Scientist: The target is N(4)-acetylcytidine amidohydrolase: MQPNDITFFQRFQDDILAGRKTITIRDESESHFKTGDVLRVGRFEDDGYFCTIEVTATSTVTLDTLTEKHAEQENMTLTELKKVIADIYPGQTQFYVIEFKCL

The starting nanobody, numbered sequentially along its chain, is: EVQLVESGGGVVQPGGSLRLSCAASGFTISSNLMYWYRQAAGIERELIASIDSDGTTTYVDSVKGRFTISRDNSENTMYLQMNSLRAEDTGLYYCTATDERVAAIRPLEDLMYWGQGTLVTVSS

Predicted complex (target, then binder):
Amino acid sequence: MQPNDITFFQRFQDDILAGRKTITIRDESESHFKTGDVLRVGRFEDDGYFCTIEVTATSTVTLDTLTEKHAEQENMTLTELKKVIADIYPGQTQFYVIEFKCL
Amino acid sequence: EVQLVESGGGVVQPGGSLRLSCAASGFTISSNLMYWYRQAAGIERELIASIDSDGTTTYVDSVKGRFTISRDNSENTMYLQMNSLRAEDTGLYYCTATDERVAAIRPLEDLMYWGQGTLVTVSS
């Protein structure tokens, strides 16, 4: 069994499978993925595999360069997205957008 | 200060019932993903049930049909009703919470709030 490459909370499994959730915004520890990578995805809660995704794009952003498109892809307003990112990654200035599709 | 406090644990005979409570302070539970985990001696903590902000629930197979997770946003409290208890249900029961919008970005254990646990012992 191969280990999972990336995890999400179980709450978002159906969104990922349905194509409703197509990005995640990570810190430097998960900055090594590149376009074309094929990743095994697991649930954070039990590490159970639930799908395979293909990375379709990567980019680096700051709070000031987050866009309305990023916010739409995360299903929140841009104001909310900026607040959430600042809460998750206190003191950090660069963030790594991973775009993906469920295979 | 953010706190989750579990209560309702105790000693019960096989086939019995207990209701656990998880009272939150310092935040409101309405927009949170919330979970019950349990830990038996010598075993890793295991997820047993979850409830999201819109009330959708999940259960592991070993507790389906016996346990019911629920929440009361007005009391800022989550519950676990445990029926038909078995010896293998013995353990320390923890509740956890994480903000659903935070969770949508990335899972991190450091972003989850944890209680200290309440002990459930099922013995004859």

Colleague: The structures are modeled, so every effect on binding is a prediction rather than a measurement.

Scientist: What does L108I, in the binder's CDR3, do in the first round?

Colleague: It ranks far higher and becomes the reference, the design to beat. Leucine only grazes the target's F9, F44 and I88, whereas isoleucine settles against I88, and binder E109 now meets target F44. Branching closer to the backbone may seat the loop better.

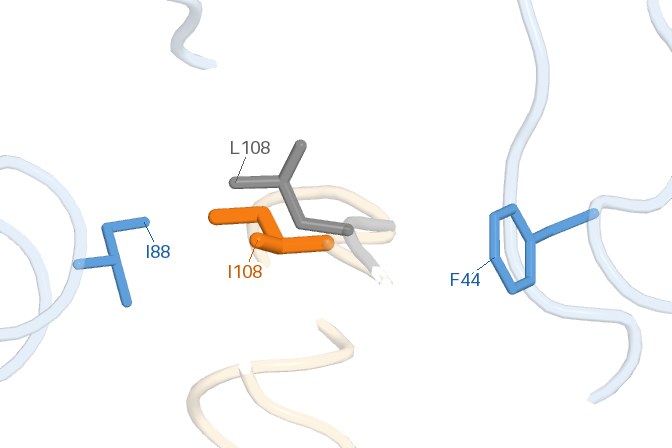
L108I near target F44 and I88, with the old side chain gray, the new one orange and target residues blue. Dashes in these pictures mark polar contacts in a single prediction; the text follows the consensus of the predictions, so the two can differ.

Scientist: And I108S at the same position?

Colleague: That is expected to hurt, so isoleucine stays. The small, polar serine gives up the packing on target I88. Binder R106 also loses its salt bridge to target E30, though it escapes the like charge of target R26.

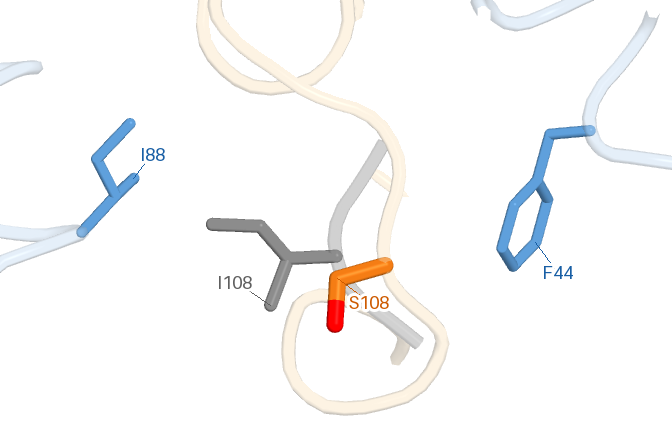
I108S beside target F44 and I88.

Scientist: What about L33F in CDR1?

Colleague: It is predicted to diminish binding sharply and is dropped. Leucine rests on the target's F9 and R11, but phenylalanine keeps only R11. The binder shifts, and its R101 loses a salt bridge to target E80, suggesting that the ring is hard to accommodate.

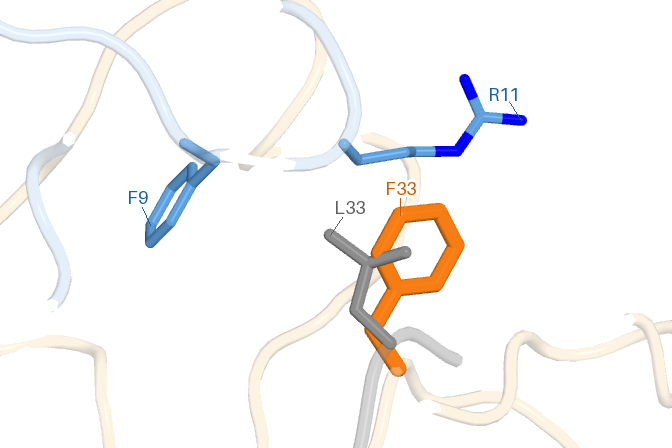
L33F with target F9 and R11.

Scientist: How does D52R+A104L+L111H, across CDR2 and CDR3, fare?

Colleague: It ranks far lower, with no reliable placement on the target. In the reference, binder D52 pairs with target R11, binder A104 touches target F12 and makes a backbone hydrogen bond with K21, and binder L111 lies on target I88. Charge repulsion, crowding or lost hydrophobic contact could each contribute.

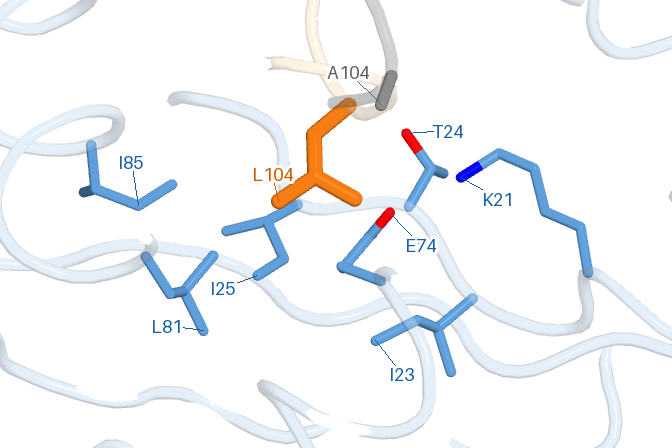
A104L overlaid on the reference pose, among target K21, I23, T24, I25, E74, L81 and I85.

Scientist: And L33G+E100Y+R101L, in CDR1 and CDR3?

Colleague: The set is computed to be highly unfavorable, and its pose is uncertain. It removes the binder leucine lying on target F9 and R11, along with the charges that bridge to target R11 and E80. No single mutation can be blamed, and the reference stands.

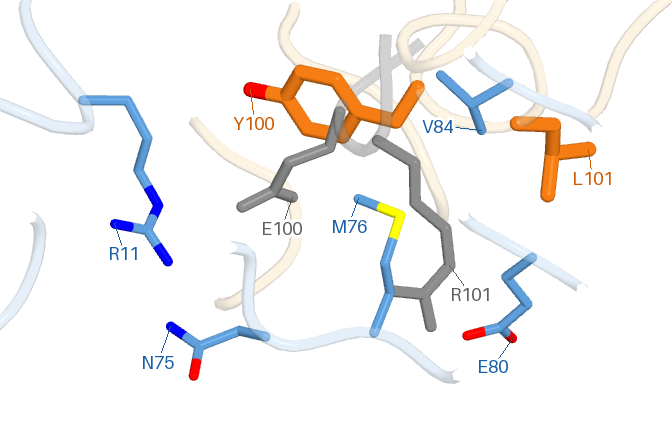
R101L and E100Y overlaid on the reference pose, near target R11, N75, M76, E80 and V84.

Scientist: What comes of T98V+V102I+R106G+I108K, all in CDR3?

Colleague: This is expected to be a much weaker binder. Binder positions 98 and 102 keep their packing, but glycine surrenders the arginine's contacts with target R26 and Y89 and its bridges to D27 and E30. The new lysine picks up D27 and Y89, while binder D52 loses target R11. Glycine may also leave the loop too flexible.

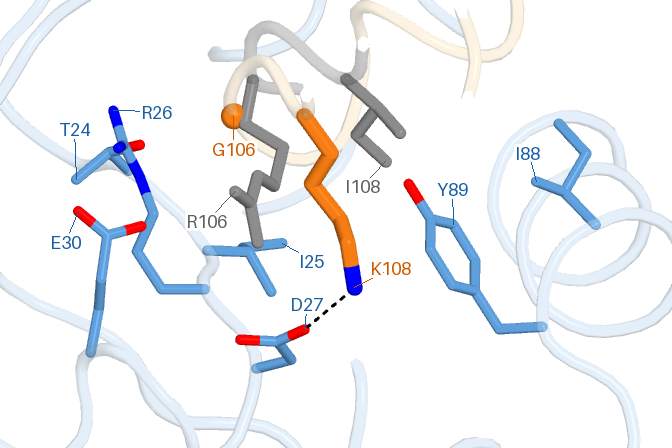
R106G and I108K with target R26, D27, E30, I88 and Y89.

Scientist: How about T98V+R101L+R106T+P107A in that loop?

Colleague: It is predicted to boost binding and becomes the reference. Binder V98 still rests on target F9. The leucine trades a salt bridge to target E80 for packing that extends to V84. Threonine gives up the bridges to target D27 and E30, but hydrogen-bonds to R26, where arginine puts two positive charges together. Alanine keeps the proline's contacts with target F8, F9 and F44, losing T7. Binder I105 also gains a backbone-to-backbone hydrogen bond with target I25 and reaches M76. Together these may outweigh packing lost at binder L33, Y35 and I108.

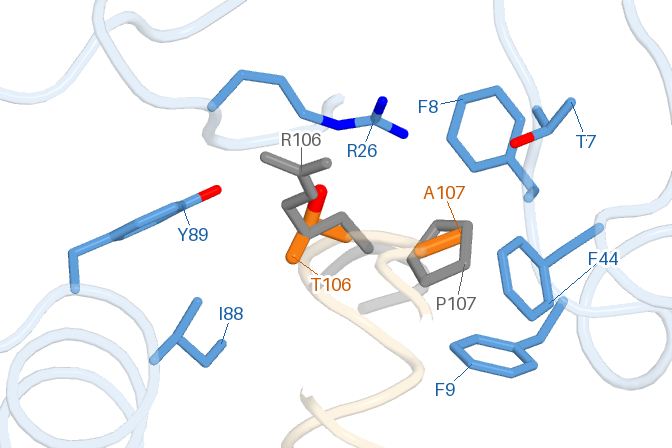
R106T and P107A with target T7, F8, F9, R26, F44, I88 and Y89.

Scientist: What if L101R+T106R+A107P+I108L restores those starting residues?

Colleague: That ranks lower, so the reference holds. Salt bridges to target E80, D27 and E30 return, but so does the like charge beside R26, and binder I105 loses target M76 and its backbone bond to I25. A well-seated loop seems to matter more here than added charge pairs.

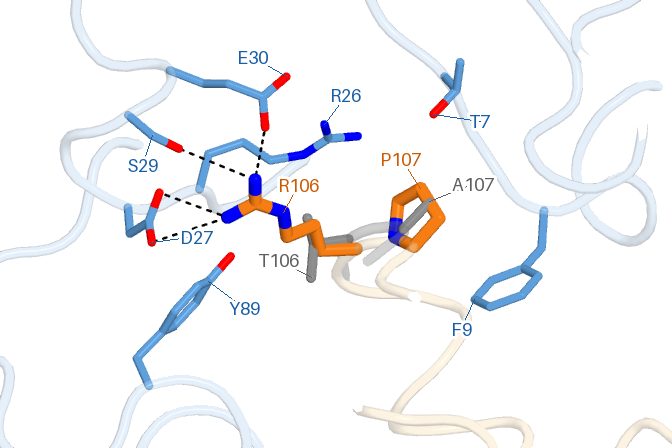
T106R and A107P with target T7, F9, R26, D27, S29, E30 and Y89.

Scientist: And T58S+A107P+I108R, in CDR2 and CDR3?

Colleague: It ranks about the same and is not adopted. Serine loses the hydrogen bond to target Q10, proline regains target T7, and arginine bonds to the backbone of target I88. Binder I105 reaches target I85 but loses its backbone bond to I25. Gains and losses plausibly cancel.

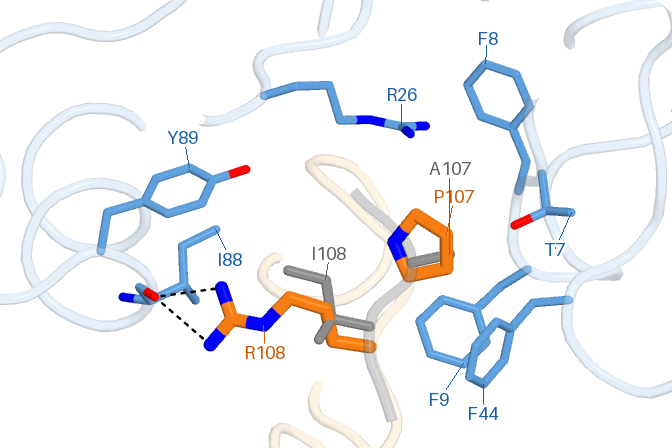
A107P and I108R with target T7, F8, F9, R26, F44, I88 and Y89.

Scientist: What does S50F+V98I+A103V do in those same loops?

Colleague: It is expected to hurt badly, and no convincing complex emerges. In the reference, binder S50 hydrogen-bonds to target Q10, while binder V98 and A103 sit against target F9, the alanine also touching F12. Every replacement is larger, so overfilling a close fit is a reasonable guess.

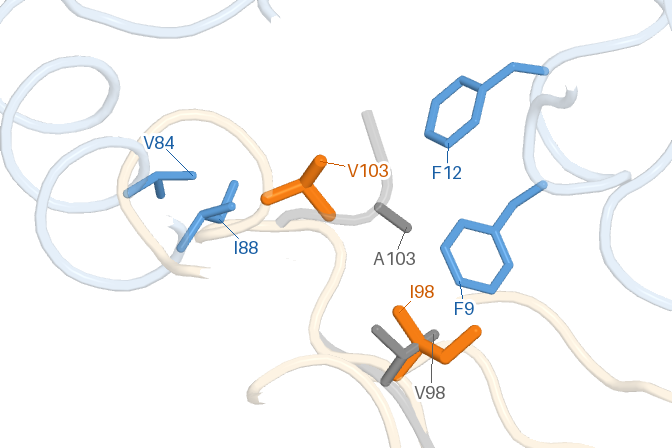
A103V and V98I overlaid on the reference pose, near target F9, F12, V84 and I88.

Scientist: How does L33Y+V102Y+I105W+I108W, in CDR1 and CDR3, compare?

Colleague: It ranks far lower, without a dependable pose. In the reference, binder I105 nestles among target I25, E74, M76 and I88, with binder V102 also on I88 and binder L33 on target R11. Aromatic rings may be too bulky for some of these places.

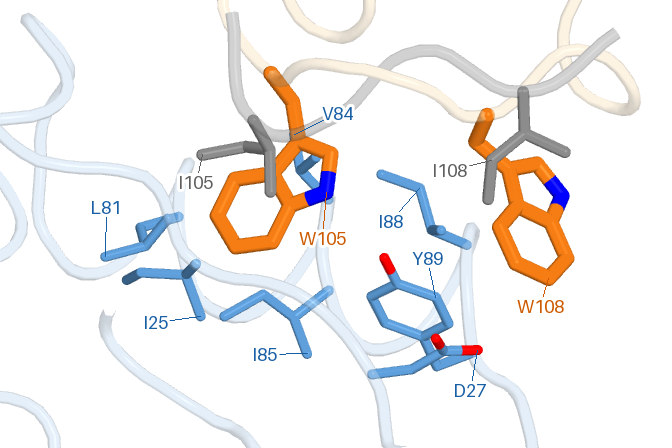
I105W and I108W with target I25, D27, L81, V84, I85, I88 and Y89.

Scientist: What about T58D+A104V+I105L+E109P, in CDR2 and CDR3?

Colleague: That is computed to be strongly unfavorable. Aspartate keeps the bond to target Q10, proline stays on target F44, and valine adds target E74 and M76. Leucine loses target I25 and M76 but reaches L81, V84 and I85 and makes a backbone bond with R26. The contacts alone don't explain so large a drop.

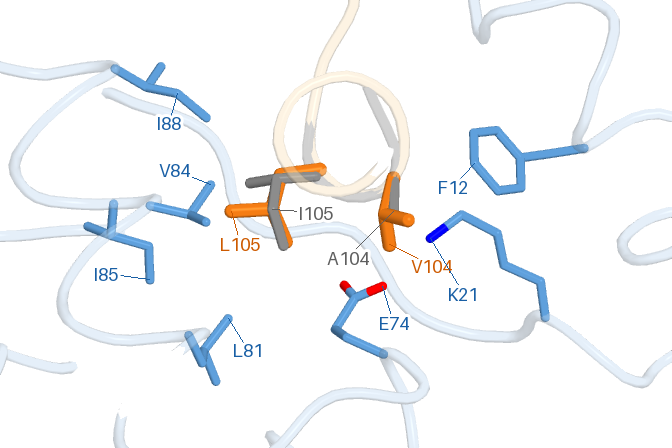
I105L and A104V with target F12, K21, E74, L81, V84, I85 and I88.

Scientist: And V98L+I105F+T106R+E109V within CDR3?

Colleague: It is predicted to diminish binding greatly, and the binder cannot be placed with confidence. Phenylalanine may crowd the isoleucine's site by target I25, and arginine replaces a hydrogen-bond partner of target R26 with a like charge. Both explanations rest on the reference's contacts alone.

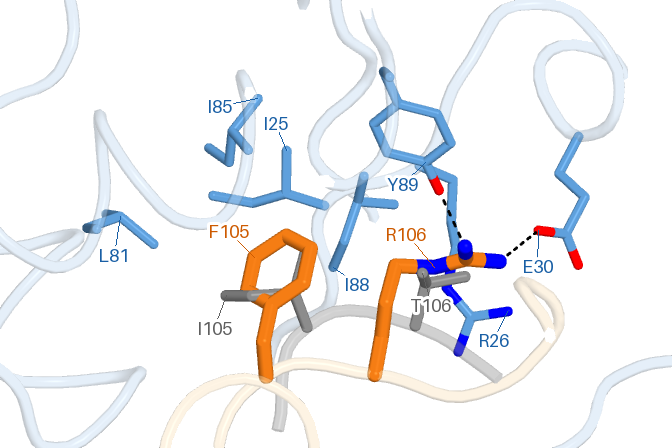
I105F and T106R with target I25, R26, E30, L81, I85, I88 and Y89.

Scientist: What happens with A103D+I105W+A107F+I108F, also in CDR3?

Colleague: The variant is expected to be a far weaker binder, with no trustworthy pose. Aspartate puts a charge where alanine meets the target's nonpolar F9 and F12. The rings add bulk, including where binder A107 fits against target F8, F9 and F44. Either could disrupt the interface, and the reference is unchanged.

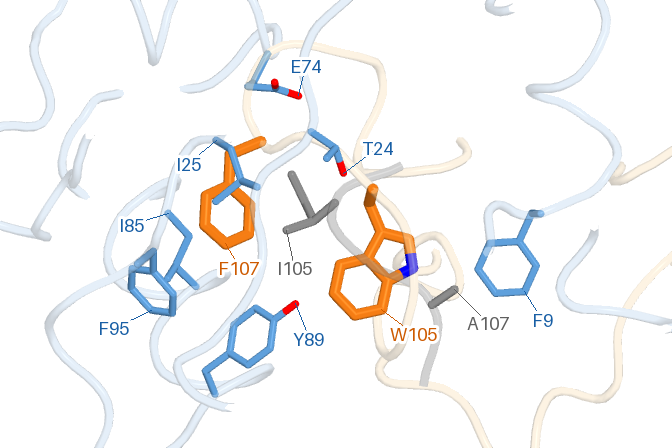
I105W and A107F with target F9, T24, I25, E74, I85, Y89 and F95.

Scientist: How does S53T+V102R+I108S, across CDR2 and CDR3, turn out?

Colleague: It is expected to help and is carried forward as the reference. Where valine touches only target I88, arginine lies along V84 and I88 and forms a salt bridge with D87. Its long carbon chain and charged tip suit a hydrophobic helix face bordered by an acid. Binder position 53 makes no steady contact, position 108 stays marginal, and D52 loses target R11. The arginine is thus the likeliest contributor, though no round isolates it.

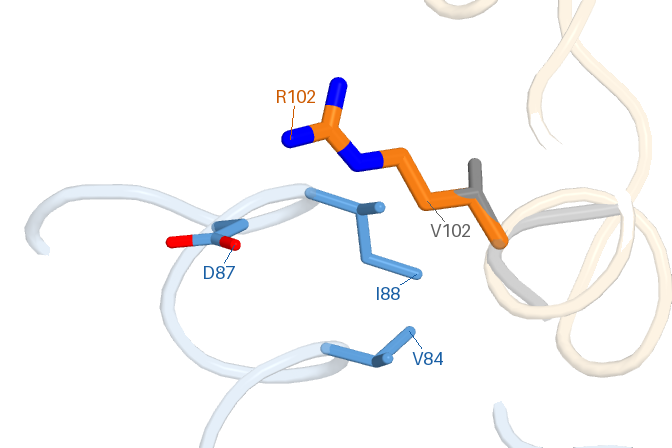
V102R with target V84, D87 and I88.

Scientist: And T56I+T58S+R102P+T106S in those loops?

Colleague: It ranks lower and is set aside. Proline keeps the packing on target V84 and I88 but cannot pair with D87. The serines lose hydrogen bonds to target Q10 and R26, although binder S106 finds target Y89, and binder position 56 has no lasting contact. New contacts with target R11 apparently fail to compensate.

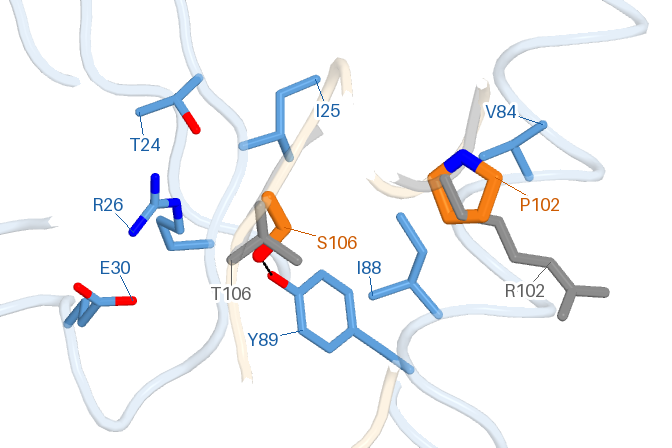
T106S and R102P with target T24, I25, R26, E30, V84, I88 and Y89.

Scientist: What does L33W alone do in CDR1?

Colleague: It is computed to be unfavorable, so leucine remains. Tryptophan extends beyond target R11 to F9 and F12, and R11 swaps its salt bridge from binder E100 to D52. Binder A103 loses target F12, and binder L101 loses target E80, so the ring may gain its contacts at CDR3's expense.

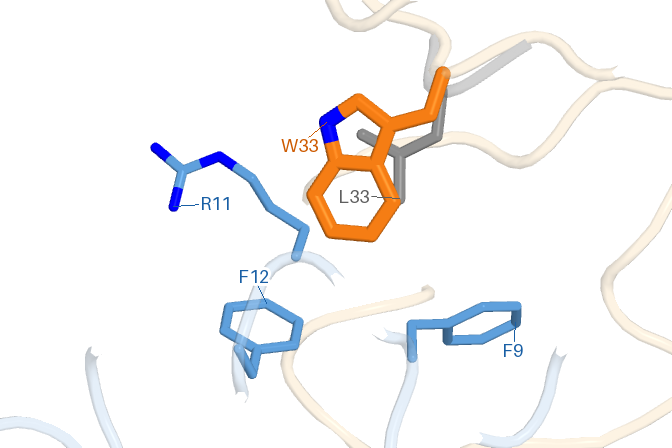
L33W with target F9, R11 and F12.

Scientist: And A103V alone in CDR3?

Colleague: That ranks far lower. Valine keeps target F9 and F12 and adds R11, but binder L101 loses target M76 and E80, and binder R102 loses target V84. Despite some new contacts elsewhere, the extra bulk seems to lever the neighboring residues off the target's helix.

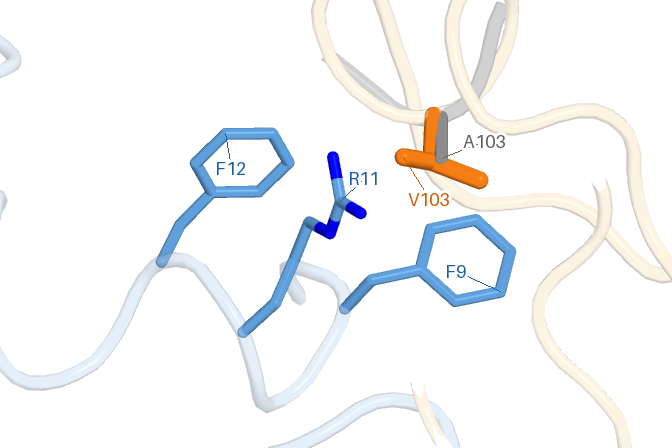
A103V with target F9, R11 and F12.

Scientist: What about S108T, further along the loop?

Colleague: Predicted binding is essentially unchanged, and serine stays. Both side chains only brush target F9 and F44, so the added methyl group probably has little to act on.

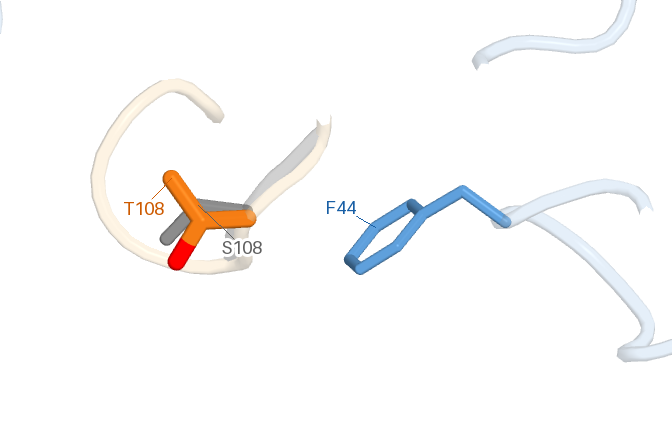
S108T near target F44.

Scientist: Which design is best overall?

Colleague: The one carrying S53T+T98V+R101L+V102R+R106T+P107A+L108S, which ranks far higher than the start and has a confidently predicted interface: EVQLVESGGGVVQPGGSLRLSCAASGFTISSNLMYWYRQAAGIERELIASIDTDGTTTYVDSVKGRFTISRDNSENTMYLQMNSLRAEDTGLYYCTAVDELRAAITASEDLMYWGQGTLVTVSS

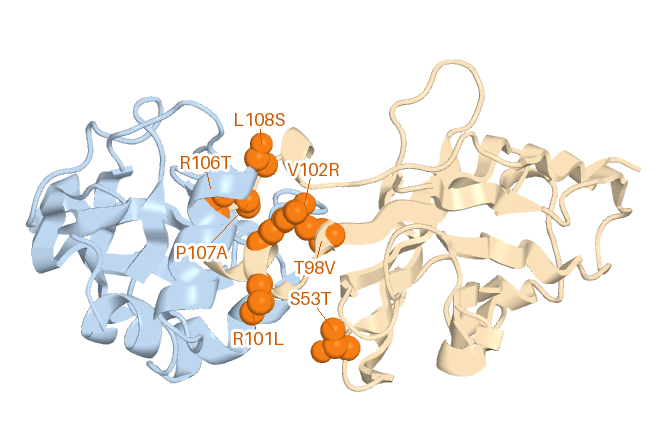
The final complex, with the target pale blue, the binder pale orange and side chains that differ from the start as orange spheres.

Scientist: What does this target want from a binder?

Colleague: The predictions favor a closely fitting, largely hydrophobic CDR3. Binder alanines 103, 104 and 107, with V98 and M112, cover the target's aromatic patch of F8, F9, F12 and F44. Binder I105 packs among target I25, E74, M76 and I88 and makes backbone bonds to the strand at T24 and I25.

Around that core, they favor binder L101 and R102 along the target helix bearing V84, D87 and I88, and neutral binder T106 beside target R26, though each arrives with other mutations. The binder's Y35 hydrogen-bonds to target E45, its S50 and T58 to target Q10, and its E100 pairs with target R11. Binder position 108 appears to depend on context: isoleucine is favored while it reaches target I88, and a small polar residue is acceptable once that contact is gone.

The predictions disfavor phenylalanine or tryptophan at binder position 33 and even the modest growth to valine at 103. Every combination replacing binder A104 or I105 also ranks far lower. Extra contacts or salt bridges are not expected to help if they unseat the loop.